Substitutions in a minibinder against a bacterial cyclase

Target cyclase: MAFVLVRHKVRDYAKWKRAYDAHAPMRRKAALRQKALLRSVRNPKDVLILFQAASLSKAKAFTSSANLRKVMKEAGVVGKPEITHLK

Starting binder: SAAAELARRRARQARLAAQITRAMMARVFRLPGAKYYVEEVPEDEEEEEEDELEREMDDFLRRLLNYINRLAQ

This is the structural model for those sequences.
Amino acid sequence: MAFVLVRHKVRDYAKWKRAYDAHAPMRRKAALRQKALLRSVRNPKDVLILFQAASLSKAKAFTSSANLRKVMKEAGVVGKPEITHLK
Amino acid sequence: SAAAELARRRARQARLAAQITRAMMARVFRLPGAKYYVEEVPEDEEEEEEDELEREMDDFLRRLLNYINRLAQ
């Protein structure tokens, strides 16, 4: 079992969440299953996402892809996302 | 009651998620003191499948916490 932990801030949570949900098929192709989505108490635009990764290699290819970077920017992710892969 | 049992299970899962989140912010992301609340977890409409989903989540969080604790060593 591998894990992918993602943290980033978003400009508008509701807009980001719609784009995030619409992107679910791409996460499935990367063998990522969302286990939890969390928001900061002090800043609800600060989002933490926990994934179970069935394939660490597919997960790394997905999280480093130019397409994901473009999708994150279009969804309103601010700054550089923090992404950690754990084995 | 079944409703009370479900509520206690979900409260426990939320507490575990908060505990894991705190450890991650301190050890993985280096942002100690940050607090997060669970906005979304997987759901199922069937009670038996919901029990299995809860066991899967507990196993996931336990394994993640064990991993994070090893990073501190």
């Amino acid at each position: 079992m591998a894990f992918v932990l993602v943290r980033h801030k978003v400009r508008d949570y509701a807009k980001w969440k719609r784009a995030y949900d619409a992107h679910a098929p791409m996460r499935r192709k990367a063998a990522l299953r969302q286990k939890a989505l969390l928001r900061s108490v002090r800043n609800p635009k600060d989002v933490l996402i926990l994934f179970q990764a069935a394939s660490l290699s597919k997960a790394k290819a997905f999280t480093s892809s130019a397409n994901l970077r473009k999708v994150m920017k279009e969804a309103g992710v601010v700054g550089k996302p923090e992404i950690t892969h754990l084995k | 009651s079944a409703a009370a049992e479900l509520a206690r299970r979900r409260a426990r899962q939320a507490r575990l998620a908060a505990q894991i989140t705190r450890a991650m912010m301190a050890r993985v992301f280096r942002l100690p003191g940050a607090k997060y609340y669970v906005e979304e977890v997987p759901e199922d409409e069937e009670e038996e499948e919901e029990d299995e989903l809860e066991r899967e989540m507990d196993d996931f969080l336990r394994r993640l916490l064990n991993y994070i604790n090893r990073l501190a060593q």

Every structure and binding effect described here is a computational prediction, not a measurement.

1. Is predicted binding gained or reduced with L31M+Y36A+E40Q? Greatly reduced. Originally, the binder's Leu31 rests on target Arg7, its Tyr36 hydrogen-bonds to target Arg7 and Asp46, and its Glu40 pairs with target Lys17. The variant cannot be placed reliably, and no single substitution can be blamed. The starting binder remains the template, the best design so far, on which each step builds.

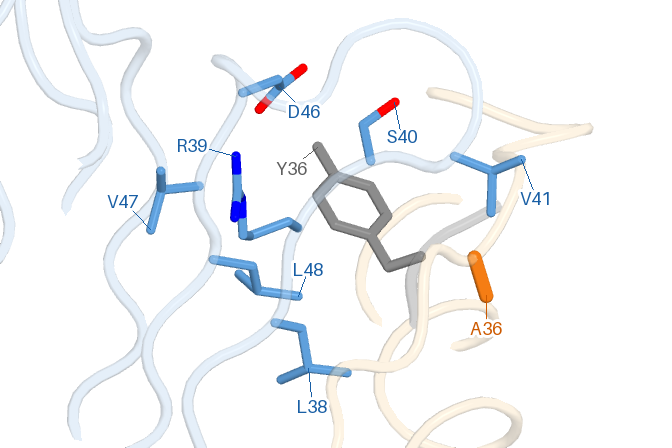
Y36A overlaid on the earlier pose near target Leu38, Asp46 and Leu48, with the old side chain gray, the new one orange and target residues blue. Dashes in these pictures mark polar contacts in a single prediction; only those that persist from model to model count as bonds in the text.

2. If R27T+E40Q were the only difference from the template, would predicted binding remain the same? No, it would increase greatly. In the binder's first helix, Arg27 has no steady partner, whereas Thr27 sits against target Arg7 and Leu48. Removing a positive charge near an arginine may help. Binder Gln40 keeps a hydrogen bond to target Lys17 in place of the salt bridge and avoids repulsion from target Asp21. The binder also shifts, bringing its Leu16 onto target Met1, Phe3 and Leu86. Both substitutions enter the template.

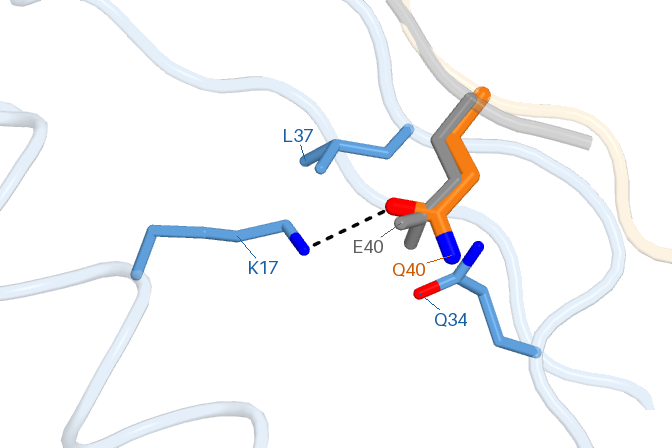
E40Q with target Lys17, Gln34 and Leu37.

3. Is the Y37L+I68Y+A72S variant predicted to hold onto the target as well as before? No, far less well. On the binder's strand, Leu37 keeps the backbone bond to target Arg39 but loses the tyrosine's packing against target Arg39 and Ser40. Binder Glu39 also loses its salt bridge. Binder positions 68 and 72 make little contact either way, so the missing ring is the likeliest cause.

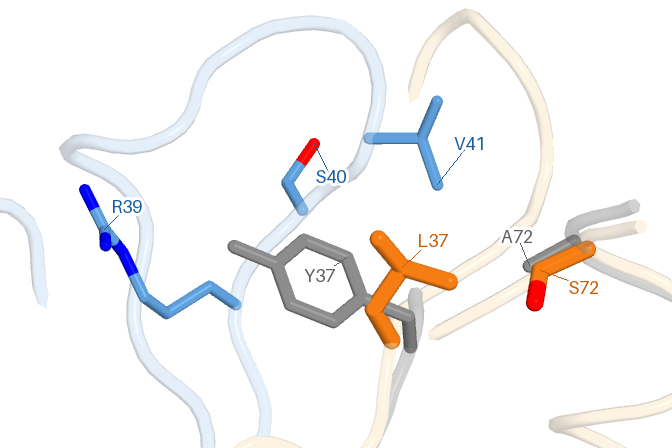
Y37L and A72S with target Arg39, Ser40 and Val41.

4. Is predicted binding gained or reduced with V28I+Q40E+P42E? Gained. Where binder Pro42 simply rests on target Lys35, Glu42 adds a backbone hydrogen bond to it and salt bridges to target Arg33 and Lys35. An acid plausibly suits this basic patch. The binder's Glu40 regains its salt bridge to target Lys17, and its Ile28 grazes target Leu48. All three are carried forward.

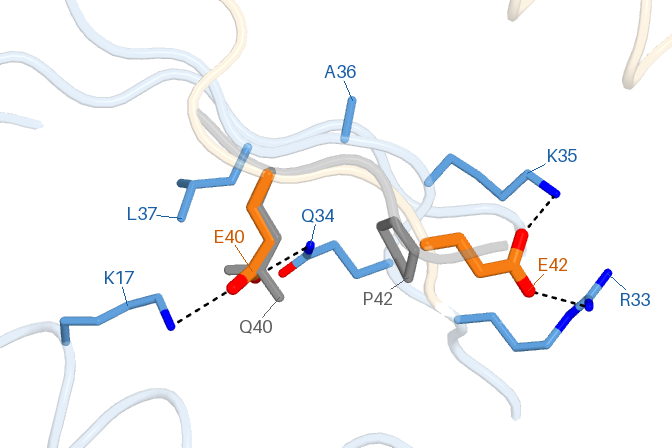
Q40E and P42E with target Lys17, Arg33, Gln34 and Lys35.

5. With Q13L+Y36A as the only change, would predicted binding remain the same? No, it would increase. Binder Leu13 makes hydrophobic contact with target Met1, which glutamine hardly reaches. Binder Ala36 retains only the contact with target Leu38, but binder Leu31 settles onto target Ser40 and Asp46, perhaps compensating for the lost tyrosine. Both join the template, so Y36A, also present in step 1, is tolerated in this setting.

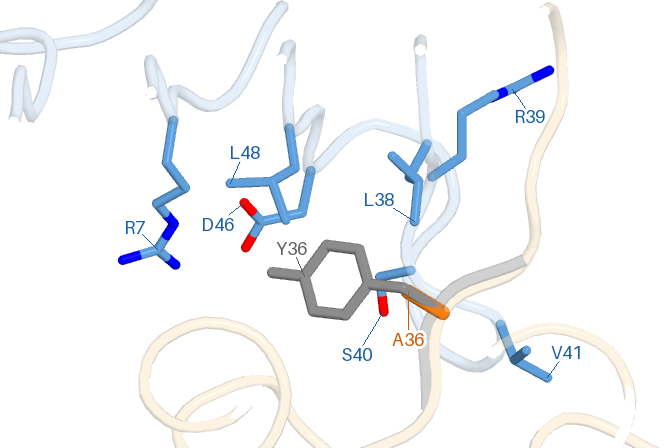
Y36A with target Leu38, Ser40 and Asp46.

6. Is the R30T+E42V variant expected to hold on as well as the template? No, much less well. The binder loses the salt bridges from its Arg30 to target Glu82 and from its Glu42 to target Lys35, along with the backbone bond to that lysine. Neutral replacements probably cannot make up for these charge pairs.

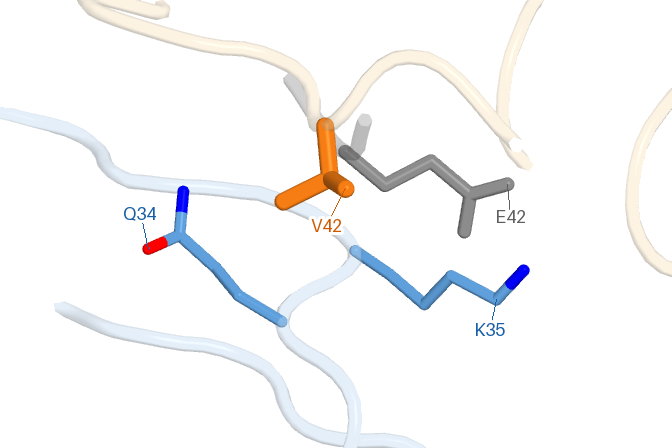
E42V with target Gln34 and Lys35.

7. Does I20L+P32F raise or lower predicted binding? It lowers it sharply. Binder Leu20 keeps the isoleucine's partners and adds target Leu50. In the binder's loop, Pro32 lies on target Arg42, whereas Phe32 reaches across target Arg7, Ser40, Asp46 and Leu48. The ring may displace the end of the first helix, since binder Thr27, Ile28 and Arg30 all lose contacts.

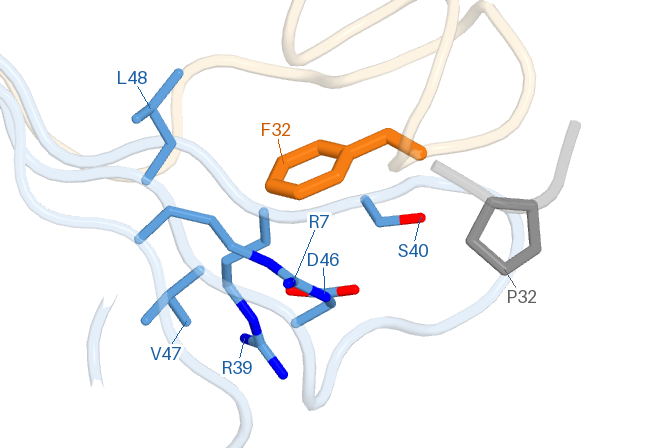
P32F, with the old binder overlaid on the new pose, near target Arg7, Ser40, Asp46 and Leu48.

8. If the template carried L16G+E40M, would modelled binding remain the same? No, it would fall steeply, with no dependable bound arrangement. Glycine removes the binder side chain covering target Met1, Phe3, Leu86 and Lys87, and tends to loosen helices. Methionine cannot form a salt bridge with target Lys17. Either loss could matter.

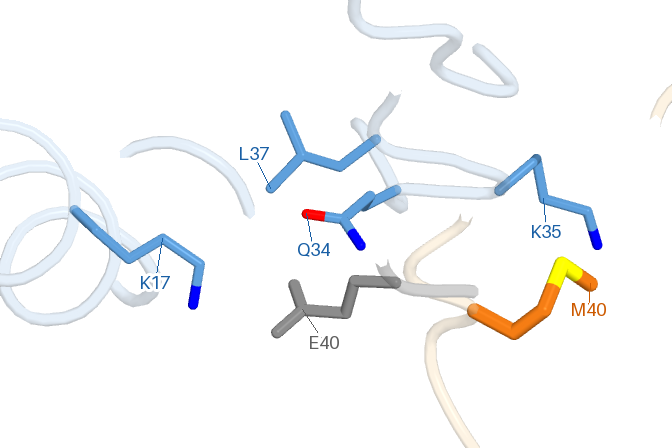
E40M overlaid on the earlier pose near target Lys17, Gln34 and Leu37.

9. Is the K35Y+E54Q+L61I variant predicted to hold on as well as before? No, far less well. Binder Tyr35 gives up the lysine's backbone bond to target Val41 and takes over target Ser40 and Asp46 from binder Leu31. This loop rearrangement may be the main cost. The binder's second helix changes less: its Gln54 leaves target Met1, and its Ile61 adds target Leu50.

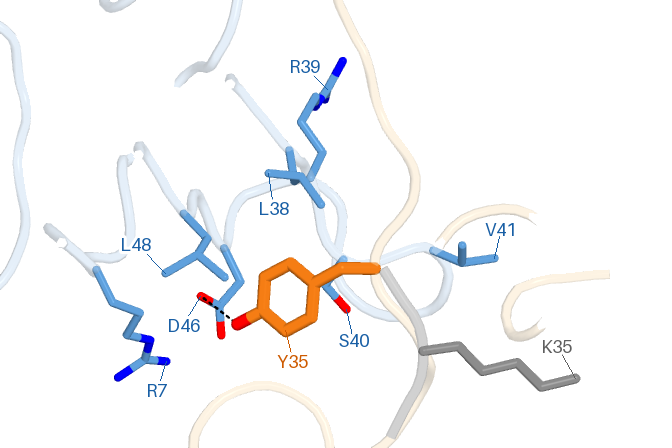
K35Y with target Ser40, Val41 and Asp46.

10. Is computed binding gained or reduced with K35E+L61Q? Greatly reduced. In the template, binder Lys35 bonds through its backbone to target Val41, and binder Leu61 lies against target Phe3 and Lys35. Polar glutamine may suit that phenyl ring poorly, but without a trustworthy model of the complex the cause stays open.

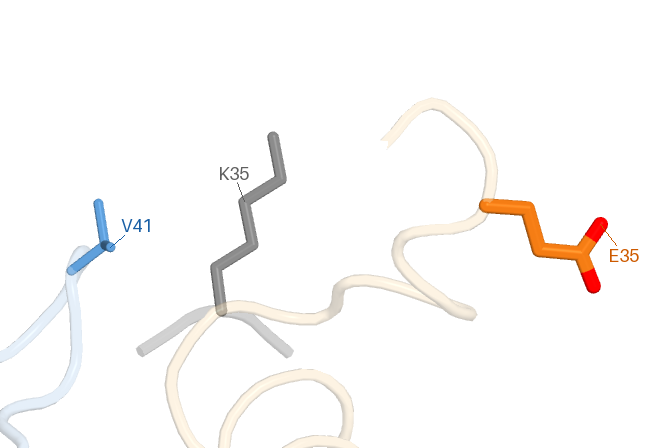
K35E overlaid on the earlier pose near target Val41.

11. Would predicted binding remain the same with G33F+E39L? No, it would drop greatly, leaving the binder's placement uncertain. Leucine cannot reproduce the salt bridge from binder Glu39 to target Arg39. Binder Gly33 only brushes target Arg42, but may allow a loop shape that phenylalanine resists.

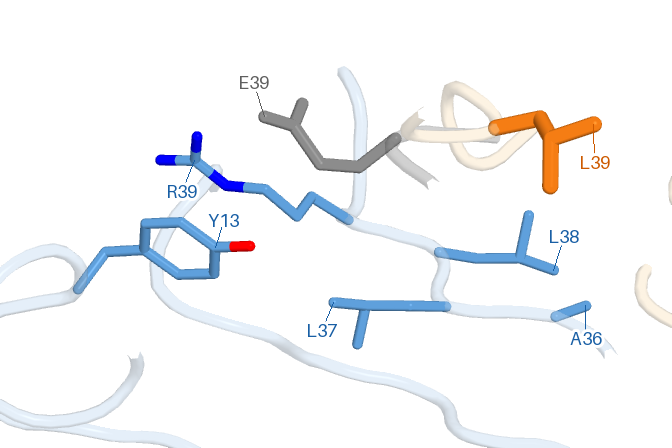
E39L with target Tyr13, Leu37 and Arg39.

12. Is the R30D+A36G+L65V variant expected to hold on as well as the template? No, much less well. Aspartate reverses the charge that pairs with target Glu82. The smaller binder residues Gly36 and Val65 give up close packing on target Leu38 and Ala36, respectively. The whole binder shifts, plausibly because several supports weaken together.

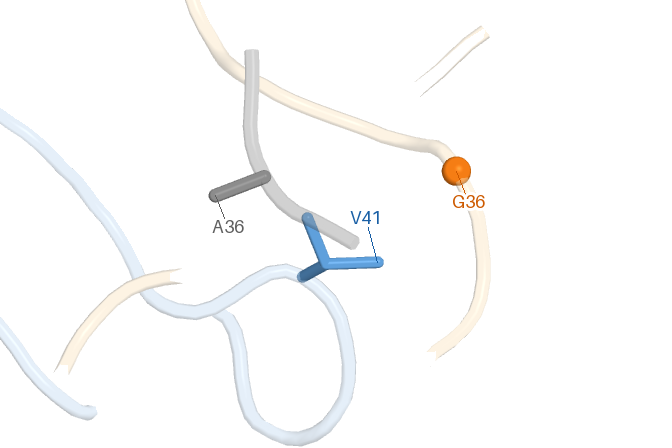
A36G, with the old binder overlaid on the new pose, near target Val41.

13. Is predicted binding gained or reduced with P32S+D58E? Reduced by a wide margin. In the template, binder Pro32 rests on target Arg42 and binder Asp58 pairs with target Lys35. Serine may loosen the loop, and the longer acid may miss its partner, but no reliable complex emerges to support either idea.

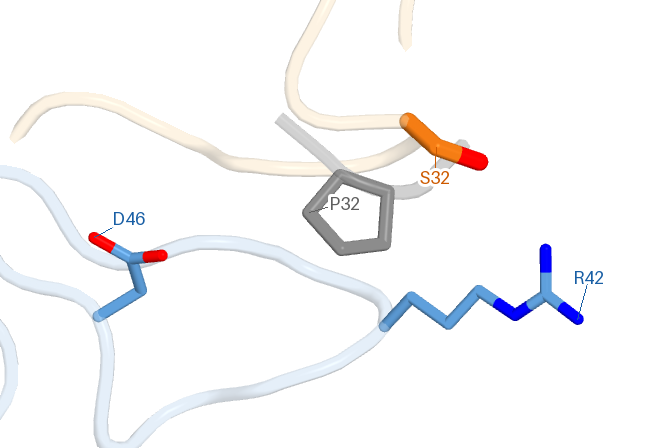
P32S overlaid on the earlier pose near target Arg42 and Asp46.

14. If M24I+L65M were the only difference, would predicted binding remain the same? Yes, roughly. Binder Ile24 still meets target Leu5 but loses target Leu38, which binder Met65 picks up while staying on target Ala36. These hydrophobic exchanges may offset each other. The template is unchanged.

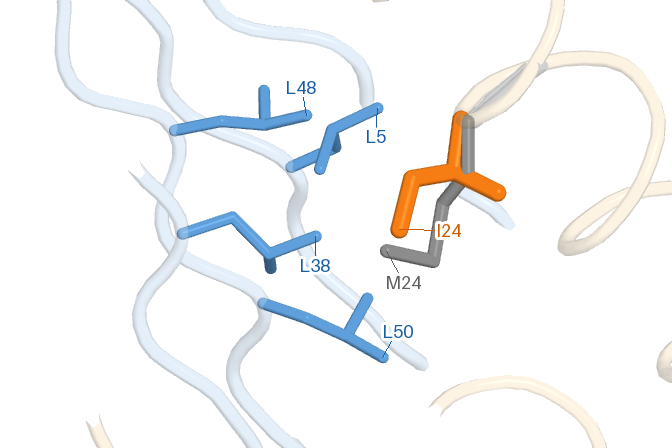
M24I with target Leu5, Leu38, Leu48 and Leu50.

15. Is the D58E+L61Y variant modelled to hold on as well as before? No, far less well. Neither new residue keeps a steady contact, so the binder loses its Asp58 salt bridge and its Leu61 packing around target Lys35 and Phe3. Both replacements are larger, suggesting that fit matters here as well as chemistry.

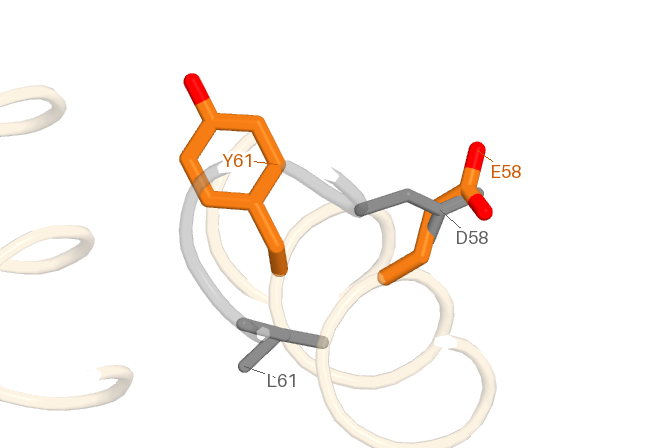
L61Y and D58E, with the old binder overlaid on the new pose.

16. Does G33L+A36P raise or lower predicted binding? It lowers it greatly. Binder Pro36 still touches target Leu38, but the binder shifts and its neighbouring backbone bonds to target Val41 and Arg39 disappear. Proline's constrained backbone probably distorts the strand pairing. Binder Leu33, like the glycine before it, only skims the target.

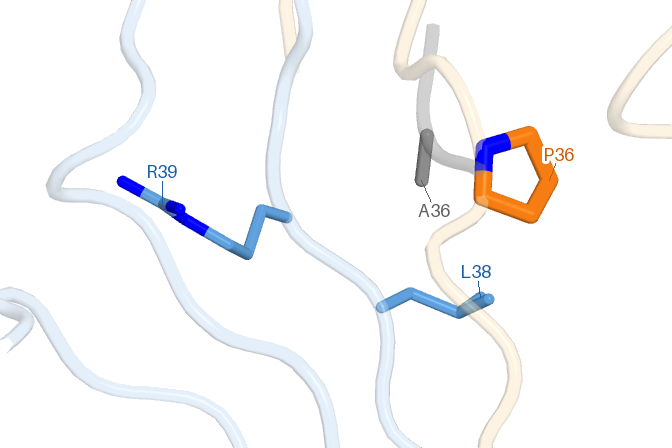
A36P, with the old binder overlaid on the new pose, near target Leu38 and Arg39.

17. With T27I+L65N, would computed binding remain the same? No, it would decrease greatly, and no convincing bound position is found. Isoleucine may be too bulky where binder Thr27 meets target Arg7 and Leu48, while asparagine puts a polar group where binder Leu65 meets target Ala36. The two effects cannot be separated.

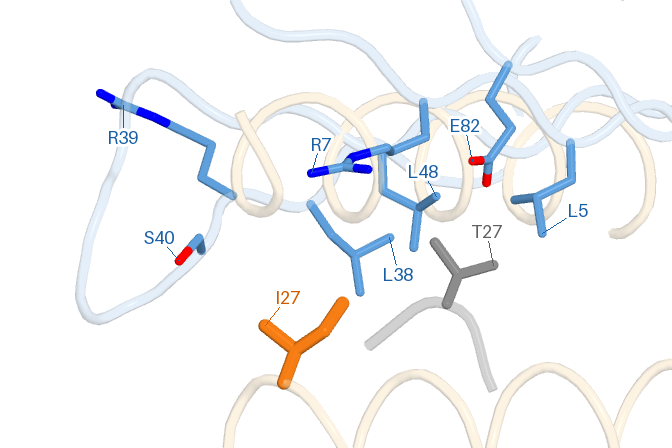
T27I overlaid on the earlier pose near target Leu5, Arg7 and Leu48.

18. Is the T27N+D44F variant predicted to hold on as well as the template? No, far less well, and its contacts cannot be assigned reliably. Asparagine lacks the threonine methyl group that may suit target Leu48. Binder Asp44 has no steady partner, which points toward T27N, although a phenylalanine in that loop could also do harm.

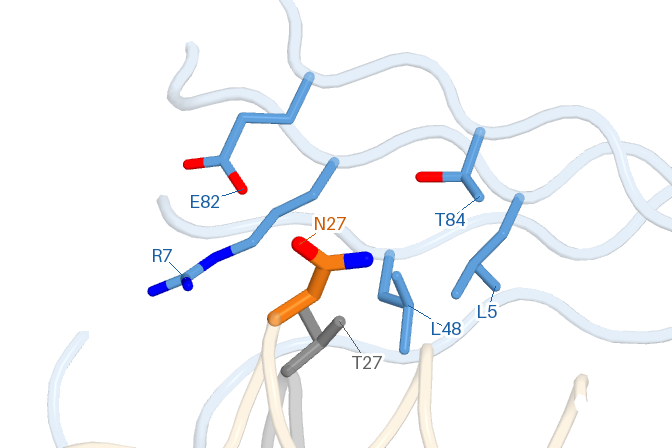
T27N with target Leu5, Arg7 and Leu48.

The best design is the template from step 5, which carries Q13L+R27T+V28I+Y36A+P42E. Its interface is confidently modelled, and its predicted binding is far better than that of the starting binder.

Final binder: SAAAELARRRARLARLAAQITRAMMATIFRLPGAKAYVEEVEEDEEEEEEDELEREMDDFLRRLLNYINRLAQ

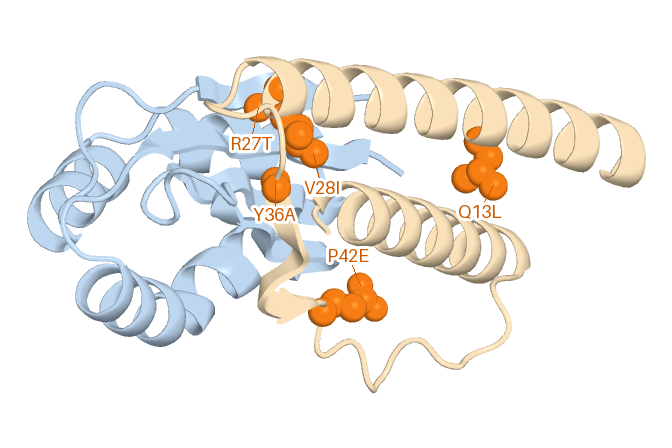
The final complex, with the target pale blue, the binder pale orange and the side chains that differ from the start as orange spheres.

The predictions favor a binder strand that pairs with the target's, with backbone bonds from binder positions 35, 37, 39, 40 and 42 to the target stretch from Lys35 to Val41. An aromatic residue appears to suit binder position 37, while alanine suffices at 36. They also favor complementary charges: acids at binder positions 39 and 40 for target Arg39 and Lys17, binder Glu42 and Asp58 for target Lys35, and binder Arg30 for target Glu82. Glutamine also appears workable at binder position 40.

On the helices, the predictions favor aliphatic side chains at binder positions 13, 16, 20 and 61 over the patch formed by target Met1, Phe3 and Leu86. Binder positions 24 and 65 accept a paired hydrophobic exchange, and a compact threonine at 27 fits beside target Arg7 and Leu48.

Because the substitutions come in groups, the things to avoid are inferences. In the binder, they are proline or glycine at 36, bulky replacements at loop positions 32, 33 and 35, a longer acid at 58, polar or aromatic residues at 61, and changes that strip away salt bridges or hydrophobic cover without compensation.